The target is a DUF2004 domain-containing protein from Stenotrophomonas.

Target sequence: MTDTTAQRQAQALAAIQQAVGTEAGEDGVDIFADHHRDELPASYWQQHLGDVAPTSAAIIGLLEFKSAWGENEIEYFDFTLPGDVTNYVVSVHFDEACEIDAIAMES

Starting nanobody, numbered sequentially along the chain: ELQLVESGGGLVQAGGSLTVSCAASGRTLSTFQLAWSRQAPGKERELVAGIILEDFEYYADTVKGRFTISRDNAKNTLYLQMNSLKPEDTAMYYCAAREPYYGSRLRSYEYWGQGTQVTVSG

Backbone model:
């Protein structure tokens, strides 16, 4: 039986991935991808993706879970890039109806 | 209540420059996340540039290197400096603002001006 934390973590990551290139990802997910594509060295992308000019979807596909927090540690789910290369996260919020109601870039 | 009024649009030749302004009243801009959006006739609105978090600036690929977003807190005004203008930059330009993310919903910009028209000929 998957507990609420594990279920929400999987749900949140899927929502982030689905948001790429859509209105839901416009000023969070897409900004996160664009910023890091520009700021991290080509060697980082070659190491993790085998591609020095990755798409936003490929970059977002590298996201790893960082932390859950908020009430009962199931409200906010933060994801970031491997290797401790950034202080930014993509954060997903779940409302009282247990639905995702926000995806944002945070620091 | 925050109110936003754009100005400074007009007709300019390709290769030229123009600054559009967004004067805010009712509240100070300094705590808002801010953006310029544009819409050409028959097209969907697109984000052009924004300021999120404290001072994180972002730009659409189509305007990087040509446009600069800035905020003057003393004048409570947001600016978009547009250089090397192209006919495809022709659009109604809108100023937008939202409270910083502390979300209980997917965040979109809540406050919008009525827009200022920029027309690039040539």
């Amino acid at each position: 039986m998957t507990d609420t934390t594990a279920q929400r973590q999987a749900q949140a990551l899927a929502a982030i991935q689905q948001a790429v290139g859509t209105e839901a990802g416009e000023d969070g997910v897409d900004i996160f991808a664009d910023h890091h594509r520009d700021e991290l060295p080509a060697s980082y992308w070659q190491q993790h993706l085998g591609d020095v000019a990755p798409t936003s979807a490929a970059i977002i596909g590298l996201l790893e879970f960082k932390s859950a927090w908020g009430e009962n540690e199931i409200e906010y789910f933060d994801f970031t890039l491997p290797g401790d290369v950034t202080n930014y996260v993509v954060s997903v919020h779940f409302d009282e109806a247990c639905e995702i109601d926000a995806i944002a870039m945070e620091s | 209540e925050l109110q936003l009024v754009e100005s400074g649009g007009g007709l300019v030749q390709a290769g030229g420059s123009l600054t559009v302004s967004c004067a805010a009243s009712g509240r100070t801009l300094s705590t808002f996340q801010l953006a310029w959006s544009r819409q050409a006739p028959g097209k969907e609105r697109e984000l052009v540039a924004g300021i999120i978090l404290e001072d994180f600036e972002y730009y659409a690929d189509t305007v990087k290197g040509r446009f600069t977003i800035s905020r003057d807190n003393a004048k409570n005004t947001l600016y978009l400096q547009m250089n090397s203008l192209k006919p495809e930059d022709t659009a109604m330009y809108y100023c937008a603002a939202r409270e910083p993310y502390y979300g209980s919903r997917l965040r979109s910009y809540e406050y919008w001006g009525q827009g200022t028209q920029v027309t690039v000929s040539g």

All structures and binding effects described here are computed estimates, and experiments would be needed to confirm them.

## Mutant 1: Y101R, S104T

Both mutations lie in the binder's CDR3, where Y101 has no stable target contact and S104 only grazes target D101. The mutant ranks lower than the starting design, which remains the reference. Its placement on the target is uncertain, and the sparse original contacts do not explain the loss.

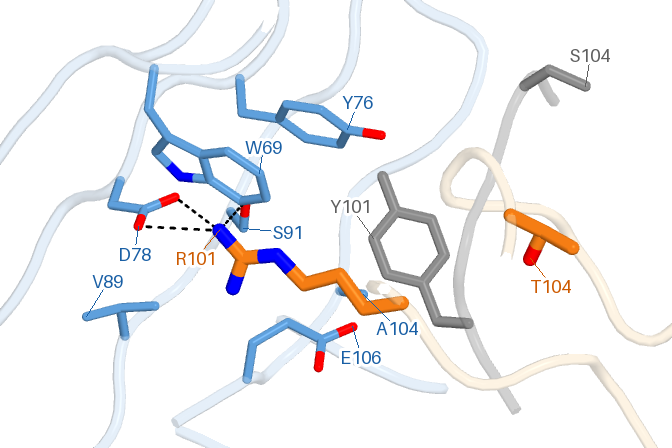
Y101R and S104T near target W69, Y76, S91 and E106, with old side chains in gray, new ones in orange and target residues in blue. These views use one predicted model apiece and draw its polar contacts as dashes; the discussion ignores those that don't recur across predictions.

## Mutant 2: F56H, S104R

F56H changes a CDR2 ring that rests against target I31, H35, Y88 and M105, while S104R replaces the CDR3 serine beside target D101. The result is a predicted loss. No reliable pose emerges. The more polar histidine may suit this largely hydrophobic patch poorly, though S104R could also be responsible.

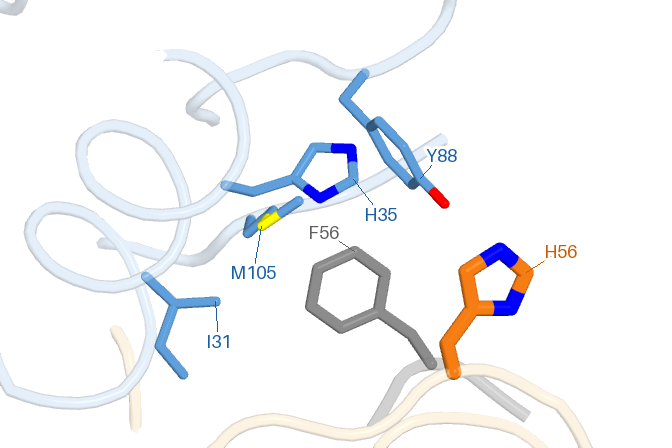
F56H laid onto the reference pose, with target I31, H35, Y88 and M105.

## Mutant 3: L53Y, F56K, Y109R

In CDR2, L53Y alters a contact with target Y88 and E106, and F56K replaces the ring on the patch around target I31. Y109R changes a CDR3 residue that brushes target D27. This combination underperforms in silico, with no clear binding mode. Burying a charged lysine could be costly, but its effect cannot be separated from the others.

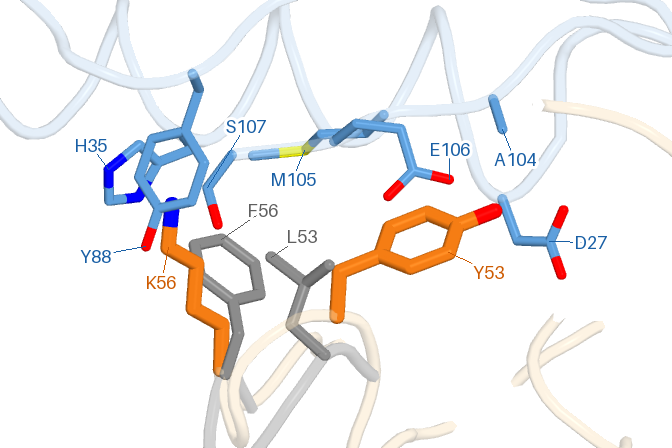
L53Y and F56K laid onto the reference pose, near target H35, Y88, M105 and E106.

## Mutant 4: F56Y

F56Y adds a hydroxyl to the CDR2 ring lying against target I31, H35, Y88 and M105. The mutant is inferior by the score and cannot be placed with confidence. In this background, the hydroxyl may lack room or a suitable hydrogen-bond partner.

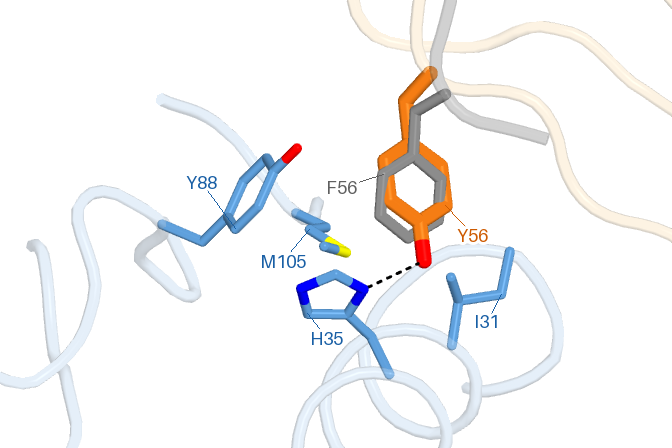
F56Y with target I31, H35, Y88 and M105.

## Mutant 5: R105Y

R105Y replaces a CDR3 arginine whose backbone hydrogen-bonds to the backbone of target D101. The ranking is essentially unchanged, so the reference stays.

Y105 lies against target D101 and A102, and binder Y102 gains contact with target W69 and E106. Meanwhile, binder I52 leaves target I31, and binder L106 loses its backbone bond and packing with target D101. These changes plausibly cancel out.

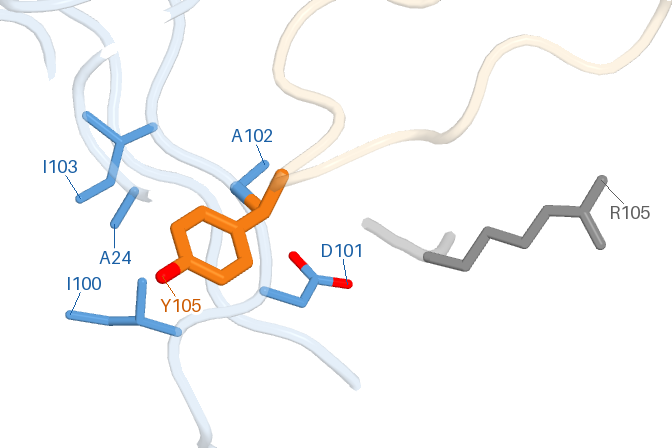
R105Y with the old binder laid onto the new pose, near target A24, D101, A102 and I103.

## Mutant 6: F32Y, I52L, R105G

F32Y changes a CDR1 residue with no stable target contact, and I52L reshapes a CDR2 side chain touching target I31. R105G removes the CDR3 side chain at the backbone link to target D101. The predicted gain is large, and this mutant becomes the reference.

The pose shifts. The G105 backbone and binder Y58 hydrogen-bond to target D27, and L52 touches target D27 and I31, while Y32 still has no stable partner. Binder Q33 gains a hydrogen bond to target E106, and binder Y101 settles against target W69. Binder K64 loses its salt bridge to target D38, and binder L106 releases target D101. A small, flexible glycine may let CDR3 approach target D27, but no mutation is tested alone here.

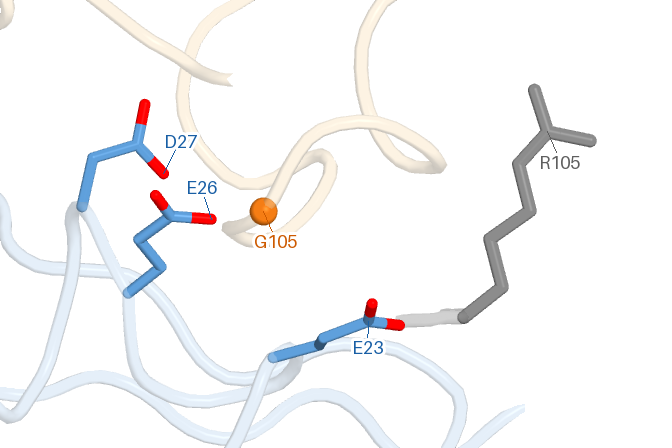
R105G with the old binder laid onto the new pose, near target E23, E26 and D27.

## Mutant 7: Q33F, P100H, Y101Q

Q33F removes the CDR1 amide bonded to target E106, and P100H replaces a CDR3 proline that grazes the same glutamate. Y101Q takes away a ring lying against target W69, Y76, S91 and E106, at a position whose backbone also bonds to E106. The mutant ranks far worse than the new reference. Its pose is unresolved, and losing both aromatic packing and a polar contact is a plausible cause.

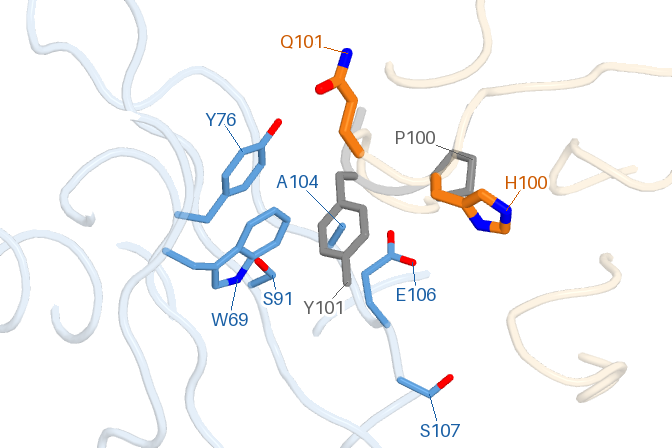
Y101Q and P100H laid onto the reference pose, with target W69, Y76, S91 and E106.

## Mutant 8: Y32F, F56Y

Y32F restores the starting residue at a CDR1 site without stable contacts, and F56Y modifies the ring on target I31, H35, Y88 and M105. Together they bring a large predicted loss.

Y56 keeps target I31 and H35 but loses Y88 and M105, and binder Q33 no longer bonds to target E106. Reduced packing may contribute, as may an indirect effect of position 32 on neighboring Q33.

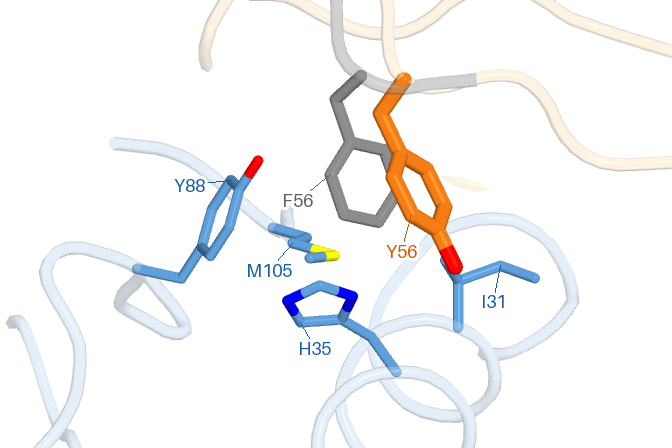
F56Y beside target I31, H35, Y88 and M105.

## Mutant 9: P100N, Y101A

In CDR3, P100N replaces the proline near target E106, and Y101A trims away the ring that meets target W69, Y76, S91 and E106. The pair ranks far lower and yields no dependable pose. Alanine cannot cover that aromatic surface, and losing proline may also loosen the loop.

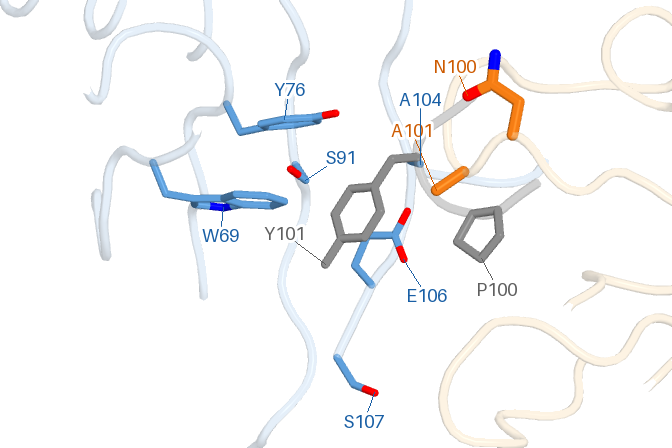
Y101A and P100N with target W69, Y76, S91 and E106.

## Mutant 10: Q33A, S104A, G105R

Q33A removes the CDR1 hydrogen bond to target E106. In CDR3, S104A deletes a hydroxyl bonded to the backbone of target A24 and I103, and G105R restores arginine where the backbone bonds to target D27. By the score, this mutant is far inferior. With its placement uncertain, lost hydrogen bonds and crowding near target D27 are both possible explanations.

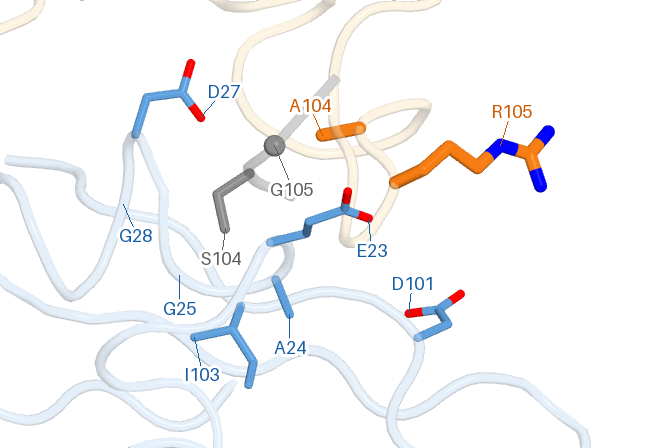
S104A and G105R laid onto the reference pose, near target A24, G25, D27 and I103.

## Mutant 11: P100K

P100K changes only the CDR3 proline, which makes glancing contact with target E106. The mutant underperforms badly in silico, and no trustworthy pose is found.

Direct contact explains little, particularly as lysine might be expected to suit a nearby glutamate. Proline restricts the backbone, so it may hold the loop in a shape that presents binder Y101 to the target.

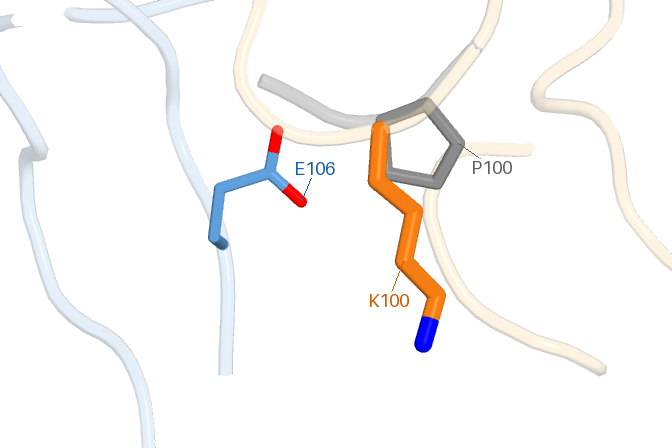
P100K laid onto the reference pose, with target E106.

## Mutant 12: Q33A, L53G

Q33A removes the CDR1 amide bonded to target E106, and L53G strips the CDR2 side chain resting on target Y88 and E106. A large predicted loss follows, without a well-defined complex. Both mutations withdraw contacts around the same glutamate, so either or both may be responsible.

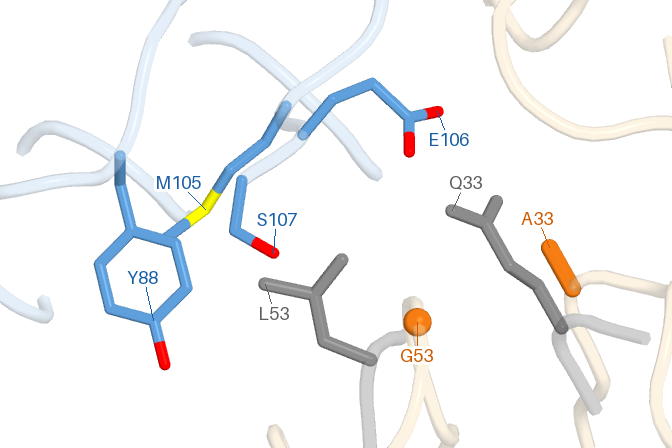
L53G and Q33A with target Y88, M105, E106 and S107.

## Mutant 13: F56Y, Y102R

F56Y modifies the CDR2 ring on target I31, H35, Y88 and M105, while Y102R replaces a CDR3 tyrosine that skims target D101 and A102. The mutant ranks higher, and both mutations carry forward into the reference.

Y56 contacts target I31 and H35, and R102 only brushes target A102 and E106. Binder S104 trades its side-chain bond to the target I103 backbone for bonds to the backbone of target E26 and D27, and nestles against target G25. Since F56Y features in losses elsewhere, Y102R may drive the gain by adding positive charge near an acidic surface or resettling CDR3, but it is not tested alone.

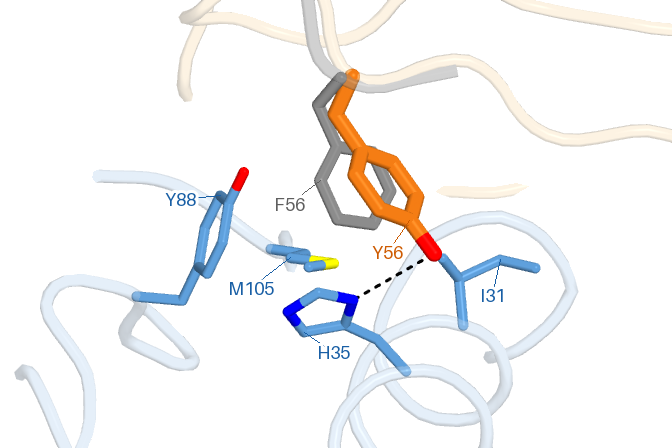
F56Y shown against target I31, H35, Y88 and M105.

## Mutant 14: L52I

L52I restores the starting CDR2 isoleucine in place of a leucine that now leans on target M105. This mutant outperforms the reference in silico and replaces it.

I52 makes only light contact with target D27, I31 and M105, while binder Y56 gains packing against target Y88. The benefit may therefore be indirect, with the different branching letting the nearby ring seat better.

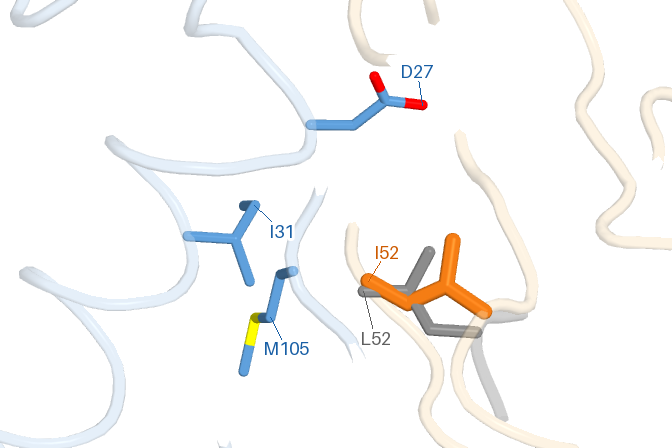
L52I with target D27, I31 and M105.

## Mutant 15: R98W, L106D

R98W replaces the CDR3 arginine that forms a salt bridge with target D27, and L106D changes a leucine that grazes target E23. The mutant ranks far worse and has no reliable pose. Charge offers a likely reason, since the pair removes a favorable ion pair and adds a carboxylate near acidic target residues.

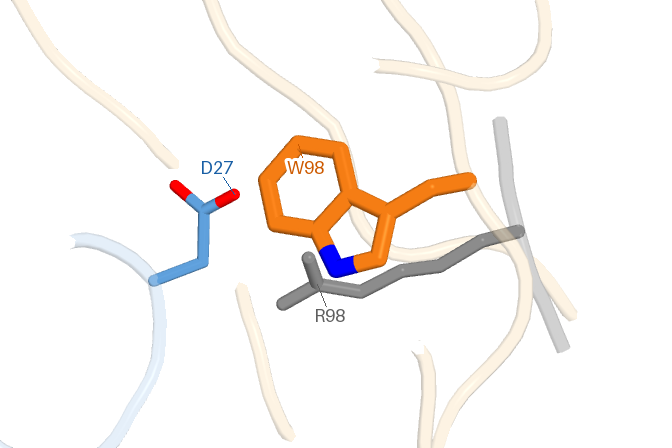
R98W with target D27.

## Mutant 16: L53W, R98N, G103V

L53W enlarges the CDR2 side chain on target Y88, M105 and E106. In CDR3, R98N removes the charge paired with target D27, and G103V adds bulk where glycine lightly meets target A102, I103 and A104. The predicted loss is large, and the binding mode is unclear. Crowding, the missing salt bridge or both could account for it.

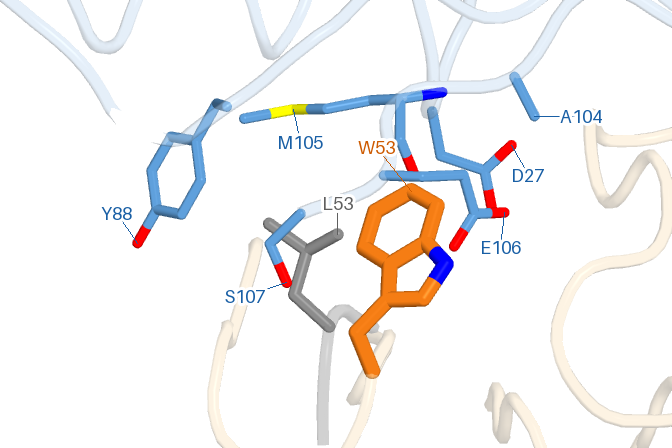
L53W laid onto the reference pose, near target Y88, M105 and E106.

## The final design and what the target favors

Mutant 14 is the best design overall and ranks far higher than the start, with a confidently predicted interface. It carries F32Y, F56Y, Y102R and R105G, with position 52 back at isoleucine.

Final sequence: ELQLVESGGGLVQAGGSLTVSCAASGRTLSTYQLAWSRQAPGKERELVAGIILEDYEYYADTVKGRFTISRDNAKNTLYLQMNSLKPEDTAMYYCAAREPYRGSGLRSYEYWGQGTQVTVSG

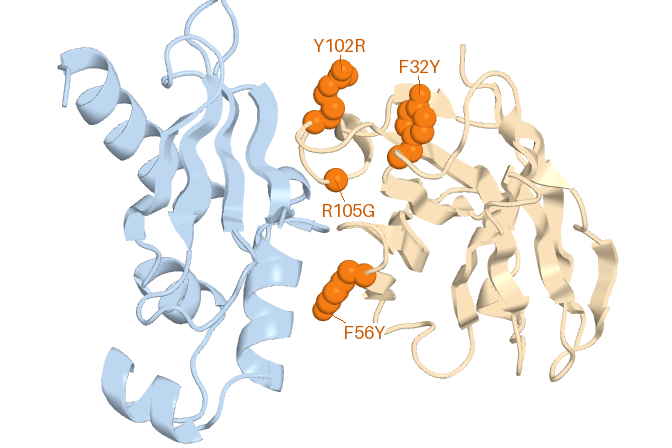
The final complex, with the target in pale blue, the binder in pale orange and side chains that differ from the start as orange spheres.

The predictions favor a binder that surrounds target D27 with positive charge and hydrogen-bond donors. Binder R98 supplies the salt bridge, while Y58, S104, Y109 and the G105 backbone supply hydrogen bonds. The small S104 also bonds to the backbone of target A24, E26, D27 and G28. At the edges, binder L47 rests on target E26 and D27, and binder R107 on target E23.

The favored packing uses aromatic and medium-sized aliphatic side chains. Binder Y101 covers target W69, Y76 and S91, probably supported by proline at position 100. Binder L53 meets target Y88, M105 and E106, and that glutamate accepts hydrogen bonds from binder Q33 and the Y101 backbone. Binder position 56 suits an aromatic ring against target I31, H35 and Y88. Tyrosine there ends up hydrogen-bonded to H35, but appears in a gain only alongside R102. In that setting, isoleucine is preferred to leucine at binder position 52.

The clearest substitution to avoid is P100K. Evidence from combined mutations also argues against removing binder Q33, R98, Y101 or the S104 hydroxyl, greatly resizing L53, placing histidine or lysine at 56, adding bulk at G103 or G105, and introducing negative charge near the target's acidic stretch from E23 to D27.